# Antibody mutations against a DUF1462 family protein

An arginine on a target helix reaches between the antibody's heavy chain (HC) and light chain (LC), meeting a loop from each. The target is a DUF1462 family protein from a Chloroflexota bacterium, or possibly one domain of it. All structures and binding changes here are computed predictions, not measurements.

Target: MVEHTIQISIIEDSRQERCATGCGEDWSSPEAFALAERQIKGRFGDKIQLRYLDLSQVIADDDVVKWKAVIKKKNLPLPLLVINGQPRISGLFDIRQLLDTIEVEIEMGEA

Starting antibody: VH: EVTLKESGPALVKPTQTLTLTCTFSGFSLSNYIIAVGWIRQPPGKALEWLANIGWMDKKRYNPSLKNRLTISKDTSKNQVVLTMTNMDPVDTATYYCARGGKSSYDVWGQGTMVTVSS VL: DIQMTQSPSSLSASVGDRVTITCLASEDIFDDLAWYQQKPGKAPKLLIYAASRLESGVPSRFSGSGSGTDYTLTISSLQPEDFATYYCQQADPNPVTFGGGTKVEIK

Co-folded model of the target and the binder:
Amino acid sequence: MVEHTIQISIIEDSRQERCATGCGEDWSSPEAFALAERQIKGRFGDKIQLRYLDLSQVIADDDVVKWKAVIKKKNLPLPLLVINGQPRISGLFDIRQLLDTIEVEIEMGEA
Amino acid sequence: EVTLKESGPALVKPTQTLTLTCTFSGFSLSNYIIAVGWIRQPPGKALEWLANIGWMDKKRYNPSLKNRLTISKDTSKNQVVLTMTNMDPVDTATYYCARGGKSSYDVWGQGTMVTVSS
Amino acid sequence: DIQMTQSPSSLSASVGDRVTITCLASEDIFDDLAWYQQKPGKAPKLLIYAASRLESGVPSRFSGSGSGTDYTLTISSLQPEDFATYYCQQADPNPVTFGGGTKVEIK
């Protein structure tokens, strides 16, 4: 059981080109990320920690190394939504799918 | 190119059970979690949310109607079905299905008018 | 249940006017608010989600703002095709609720 914090990671690779329209949310945007944090806090309280992880990072972070390997092995389209270490969405999504997925995850874990 | 279409009876007698089917076509985002809701609108009145079915078959119902509603999903047929029991003339409305979770519904069907009368 | 109070219930405006529609929630809904446009005989069309995010394909003259309990839809320069009824929707759990609607008439 997660102690008091549910870990959510949104994983992208900023080296990849973004499409012109219909690309879901730009999670690297500080505005988009702040909105997501505010809505998550409002709906779910302080037990959620949201993190953005960019696979283009030069410094080898253990999480960057781990997710690069997983994405390559399983051929997962980005962005990737990970909740408590489990991939939940692979490919484009926006805040609407993010919130819905978190809500279901919490309900399933607390049941 | 995603479209939704409601189907079901146009006329229902009081006390009968209404069954509505929402059929999807043109769906192209297989990586997204599919969620569908039902919303109704009595003539000349505001929208009223009925139910939603989403990720992991999670079902949500309007509490004022929950004893009357059942929502289910058949992914092999690209269909979502709503059943509403004990229909009454006040349930006369246009019934819409729409793609989306609770946060918003981004694609709507054209709606189907259901009249409840003797 | 969260009550959504829209105001005004109707308004008349001229082409080119700036139009503002207000939605008041009975409790904080944390920007989890959508705006819809509905023309007579048609299904609603999503304009704005998450209080301020413009849906793809919606003209930039539509914008959403607000926080907490007070939210606003603005049409910066009203066009003839904007004649419609507008609804807000809160998305917090149980149940999803809509405002009563605002009918915009061109005068």

Numbering is sequential along each chain, and residues without an HC or LC label belong to the target. Each round modifies the running best, initially the starting antibody, and is compared with it. Only improvements carry forward.

## HC Tyr32 to Phe and LC Ala50 to Leu

HC Tyr32 in CDR-H1 has no consistent contact, while LC Ala50 in CDR-L2 grazes Leu35, Gln39 and Ile95. Together the mutations are predicted to impair binding. No reliable placement emerges; leucine may crowd a space suited to alanine.

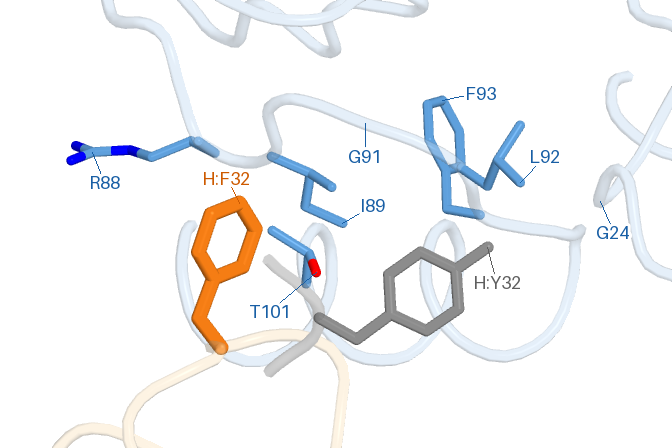
HC Tyr32 to Phe is overlaid on the earlier pose, with the old side chain gray, the new orange, and target residues, including Arg88 and Thr101, blue. These views use one predicted model apiece and draw its polar contacts as dashes; the text counts only contacts that most of the models share.

## HC Ser103 to Trp and LC Tyr49 to Arg

HC Ser103 in CDR-H3 hydrogen-bonds to Arg43, the arginine between the chains, and framework LC Tyr49 rests against Ile95 and Arg96. The variant is a poorer predicted binder. Its contacts are uncertain, but tryptophan could crowd Arg43, and the new arginine could repel Arg96.

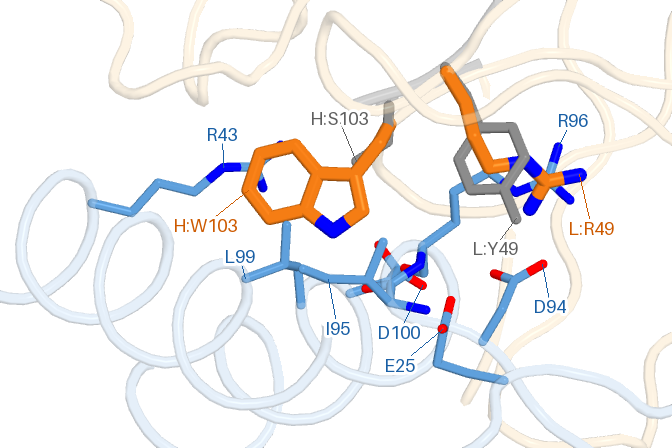
HC Ser103 to Trp and LC Tyr49 to Arg are overlaid on the earlier pose near Arg43, Ile95 and Arg96.

## HC Tyr32 to Gly and HC Ser103 to Glu

This round replaces the unengaged CDR-H1 ring and the serine bonded to Arg43. A weaker binder is expected, with no dependable pose. Glutamate complements arginine's charge but may be too long here, or glycine may loosen its loop.

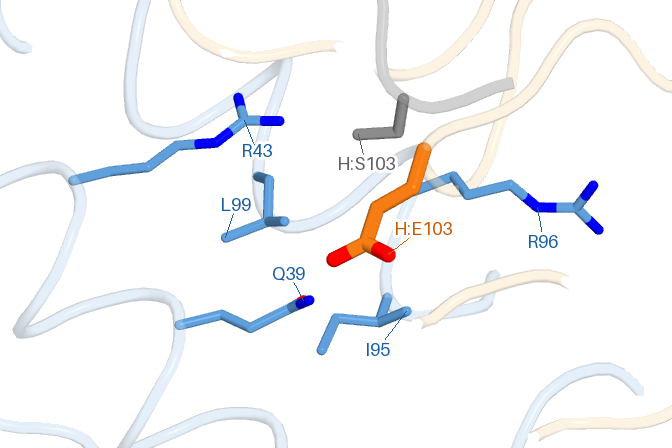
HC Ser103 to Glu is overlaid on the earlier pose near Arg43 and Leu99.

## LC Tyr49 to Gly

Glycine removes the ring lying against Ile95 and Arg96. This mutation is predicted to be harmful. The resulting geometry is unclear, but the ring probably supplies useful packing against these side chains' hydrocarbon portions.

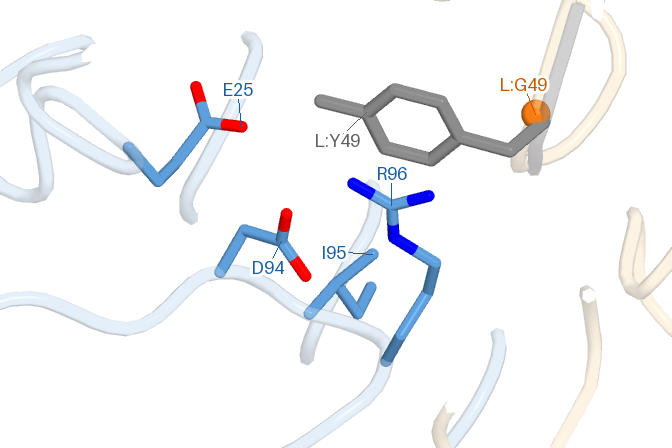
LC Tyr49 to Gly is overlaid on the earlier pose beside Ile95 and Arg96.

## LC Asp32 to Thr

LC Asp32 in CDR-L1 forms a salt bridge with Arg43. Threonine is predicted to diminish binding. The complex is not modelled reliably, although losing the charge that balances Arg43 is a likely cause.

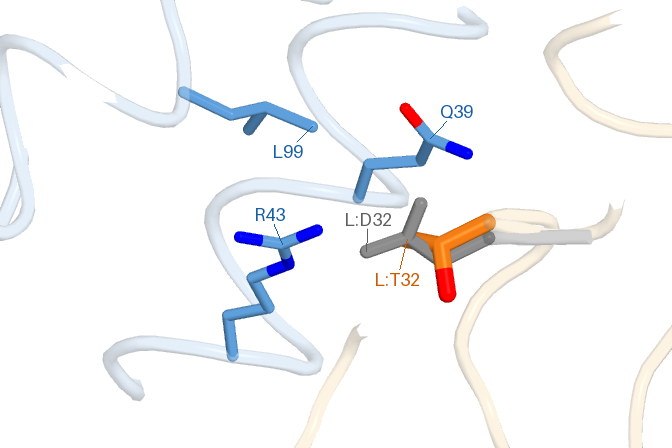
LC Asp32 to Thr is overlaid on the earlier pose beside Gln39 and Arg43.

## HC Trp55 to Tyr and LC Asp92 to Val

HC Trp55 in CDR-H2 leans on Val104, and LC Asp92 in CDR-L3 only brushes Arg43. The pair is predicted to improve binding and enters the running best. Tyrosine retains the Val104 contact, while LC Val92 skims Gly42. These similar contacts do not explain the gain.

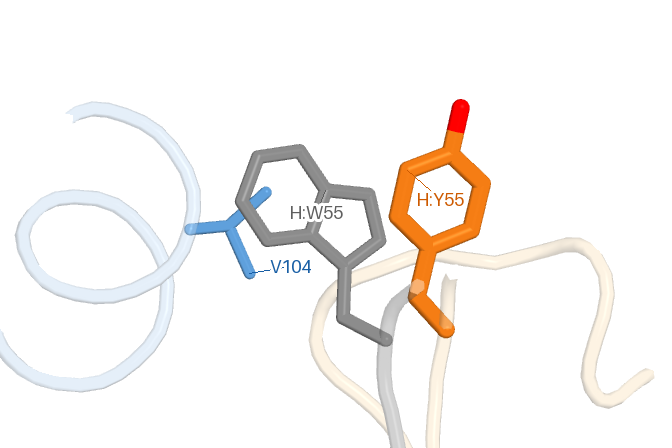
HC Trp55 to Tyr appears beside Val104, with the old binder overlaid on the new pose.

## HC Lys58 to Glu

HC Lys58 in CDR-H2 lies against Glu107. Reversing its charge yields a poorer predicted binder. The new contacts are uncertain, but repulsion from Glu107 is plausible.

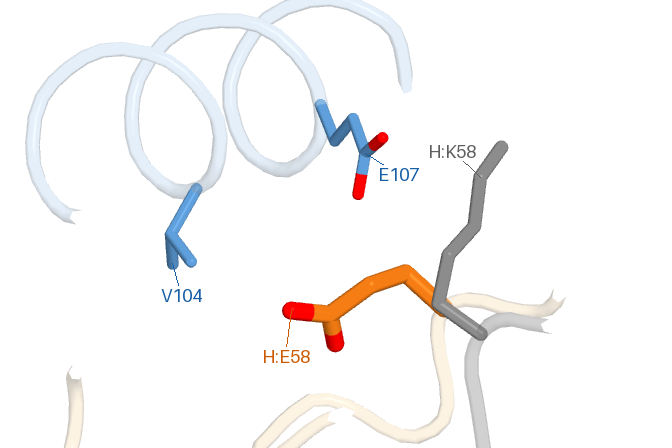
HC Lys58 to Glu is shown with Val104 and Glu107.

## HC Ser104 to Val and LC Phe30 to Leu

HC Ser104 in CDR-H3 scarcely reaches Arg96, and LC Phe30 in CDR-L1 covers Gly42. The mutations are predicted to impair binding and leave the pose in doubt. A flat ring may cover the backbone exposed at glycine better than leucine does, though valine could also contribute.

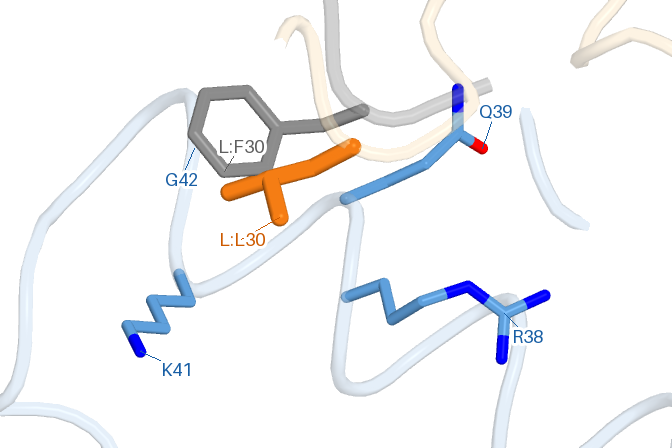
LC Phe30 to Leu is shown near Arg38, Lys41 and Gly42.

## HC Lys102 to Arg and LC Arg53 to Tyr

HC Lys102 in CDR-H3 forms a salt bridge with Glu103; LC Arg53 in CDR-L2 bridges to Glu25 and Glu31 and touches Leu35. This variant is expected to be a much weaker binder. It cannot be placed reliably. Tyrosine cannot keep those salt bridges, and the bulkier HC Arg102 may sit poorly near Arg43.

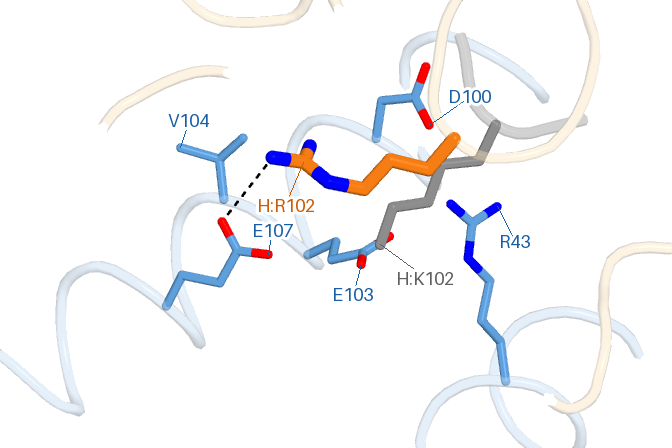
HC Lys102 to Arg is shown with Arg43, Asp100 and Glu103.

## HC Lys58 to Arg and LC Arg53 to Lys

Both mutations preserve positive charge, the first beside Glu107 and the second beside Glu25 and Glu31. The exchange is predicted to diminish binding. No trustworthy pose is available, but reach and shape seem to matter beyond charge at one or both positions.

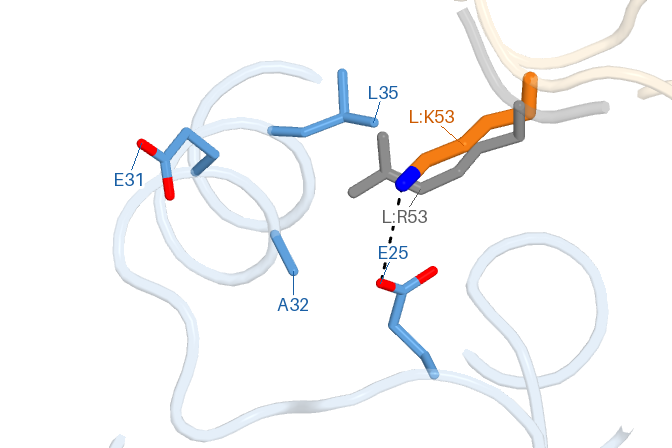
LC Arg53 to Lys is shown with Glu25, Glu31 and Leu35.

## HC Tyr32 to Arg and LC Ala50 to Val

In the running best, HC Tyr32 now hydrogen-bonds to the Arg88 backbone and contacts Thr101 and Val104. LC Ala50 still grazes Leu35, Gln39 and Ile95. Replacing both is predicted to be harmful. The arrangement is uncertain; either lost ring packing or crowding by valine could be responsible.

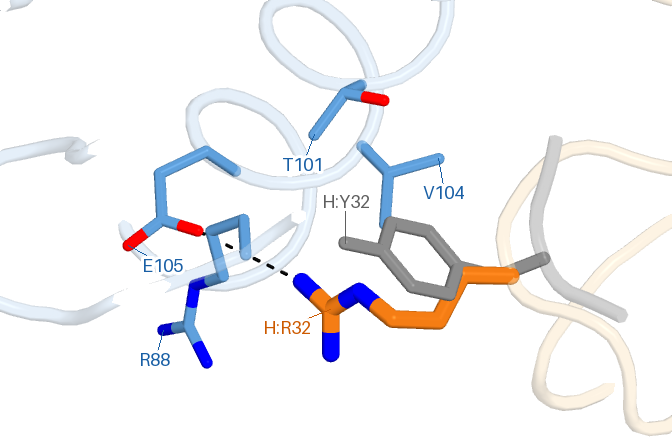
HC Tyr32 to Arg is shown with Arg88, Thr101 and Val104.

## LC Phe30 to Tyr and LC Asp31 to Glu

LC Phe30 covers Gly42. Neighbouring LC Asp31 touches Leu35, forms a salt bridge with Arg38 and shares a backbone hydrogen bond with Gln39. The mutations are predicted to boost binding greatly and are carried forward.

LC Glu31 preserves those interactions, while LC Tyr30 spreads across Arg38, Lys41 and Gly42. Elsewhere, HC Tyr32 loses its Arg88 bond, and HC Ile33 leaves Gln97 and Thr101. Broader helix coverage may explain the gain, although neither mutation is tested alone.

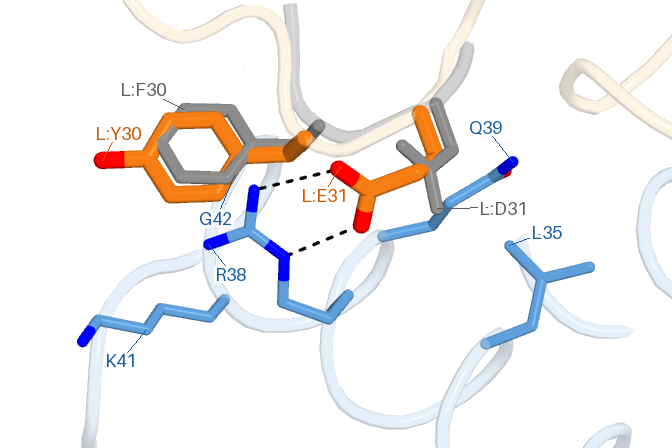
LC Phe30 to Tyr and LC Asp31 to Glu are shown with Leu35, Arg38, Lys41 and Gly42.

## HC Arg60 to Tyr

HC Arg60 in CDR-H2 forms a salt bridge with Glu103. The tyrosine variant is a poorer predicted binder. It hydrogen-bonds to Glu103 and Glu107, while HC Ile33 loses contact with Asp100. Neutral hydrogen bonds apparently cannot replace charge pairing on this acidic patch.

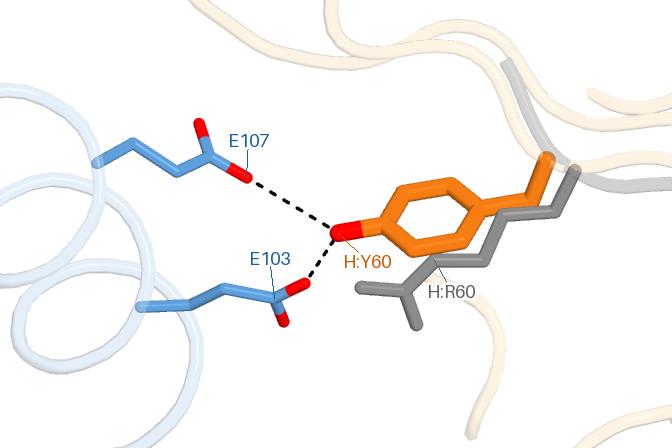
HC Arg60 to Tyr is shown with Glu103 and Glu107.

## HC Lys102 to Ile

HC Lys102 pairs with Glu103, presses against Arg43 and shares a backbone hydrogen bond with Asp100. Isoleucine is predicted to be helpful and joins the running best.

It nestles among Arg43, Leu99 and Glu103, with backbone hydrogen bonds to Arg43 and Asp100. HC Tyr32 gains a bond to Thr101 and HC Met56 engages Glu107, while LC Arg53 leaves Leu35. Nonpolar packing and relief of repulsion from Arg43 probably outweigh the lost salt bridge.

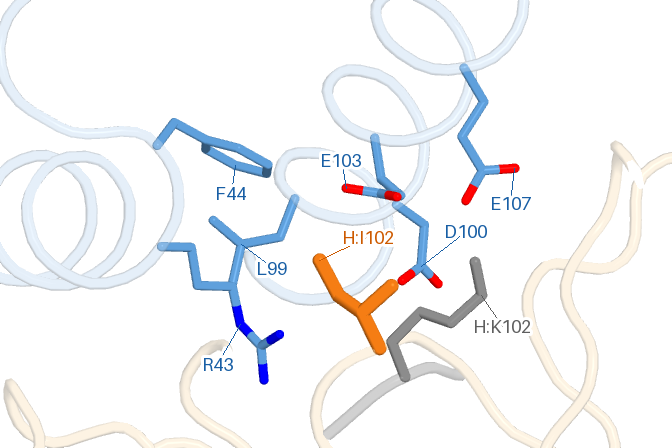
HC Lys102 to Ile is shown with Arg43, Leu99, Asp100 and Glu103.

## LC Tyr49 to Gln and LC Ser52 to Phe

LC Tyr49 now hydrogen-bonds to Asp94 besides covering Ile95 and Arg96; LC Ser52 in CDR-L2 brushes Glu31 and Leu35. The pair is predicted to impair binding severely. Phenylalanine meets Leu35, but glutamine hardly reaches Asp94 and Arg96. HC Tyr32 loses its Thr101 bond, and LC Tyr30 leaves Lys41. Losing the LC Tyr49 ring is the likelier cause, given the earlier glycine result.

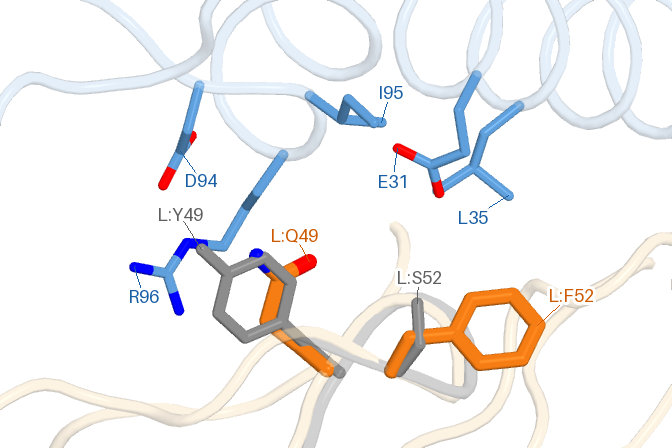
LC Tyr49 to Gln and LC Ser52 to Phe are shown with Leu35, Asp94, Ile95 and Arg96.

## HC Ser104 to Gly and LC Tyr30 to Val

HC Ser104 lightly touches Arg96, while LC Tyr30 spans Arg38, Lys41 and Gly42. A far weaker binder is expected. Glycine makes a backbone hydrogen bond with Arg96; valine makes one with Gln39 and contacts Gln39 and Gly42. The antibody shifts, gaining HC contacts with Ile89 and Asp100 but losing hydrogen bonds to Thr101 and Glu107. The missing ring, a looser CDR-H3, or both may be responsible.

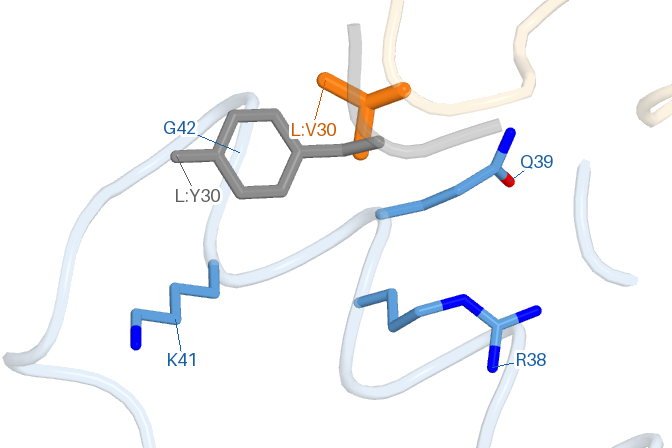
LC Tyr30 to Val is shown with Arg38, Gln39, Lys41 and Gly42.

## HC Met56 to Tyr

HC Met56 in CDR-H2 lies against Glu107 and Met108, with a backbone hydrogen bond to Glu107. Tyrosine is predicted to be harmless but no real help, so methionine stays. The ring keeps these contacts and adds Val104, perhaps offset by HC Tyr32 losing its Thr101 bond.

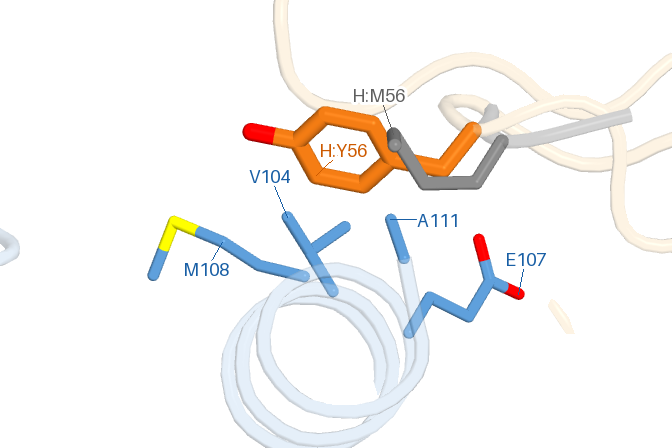
HC Met56 to Tyr is shown with Val104, Glu107 and Met108.

## The combined mutations

The overall best design combines HC Trp55 to Tyr, HC Lys102 to Ile, LC Phe30 to Tyr, LC Asp31 to Glu and LC Asp92 to Val. It has a confidently modelled interface and is expected to be a much stronger binder than the start.

Final antibody: VH: EVTLKESGPALVKPTQTLTLTCTFSGFSLSNYIIAVGWIRQPPGKALEWLANIGYMDKKRYNPSLKNRLTISKDTSKNQVVLTMTNMDPVDTATYYCARGGISSYDVWGQGTMVTVSS VL: DIQMTQSPSSLSASVGDRVTITCLASEDIYEDLAWYQQKPGKAPKLLIYAASRLESGVPSRFSGSGSGTDYTLTISSLQPEDFATYYCQQAVPNPVTFGGGTKVEIK

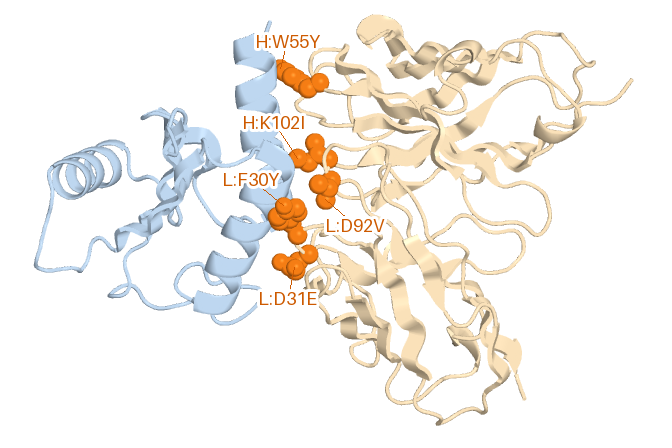
The final complex shows the target pale blue, the binder pale orange and the changed side chains as orange spheres.

Around Arg43, the predictions favor acidic LC Asp32, small polar HC Ser103 and nonpolar HC Ile102. They favor aromatic rings at LC Tyr30, over Gly42, and LC Tyr49, over Ile95 and Arg96. HC Tyr32, HC Tyr55 and HC Met56 cover the Val104 and Met108 patch, where the last position also accepts tyrosine.

Elsewhere, the favored design matches charges: LC Glu31 faces Arg38, LC Glu55 faces Arg96, LC Arg53 faces Glu25 and Glu31, and HC Lys58 and HC Arg60 face Glu103. The predictions argue against removing the LC rings or disrupting these charge pairs, and prefer no positive charge directly beside Arg43. Enlarging LC Ala50 or HC Ser103 also appears unfavorable, although that evidence comes only from paired mutations.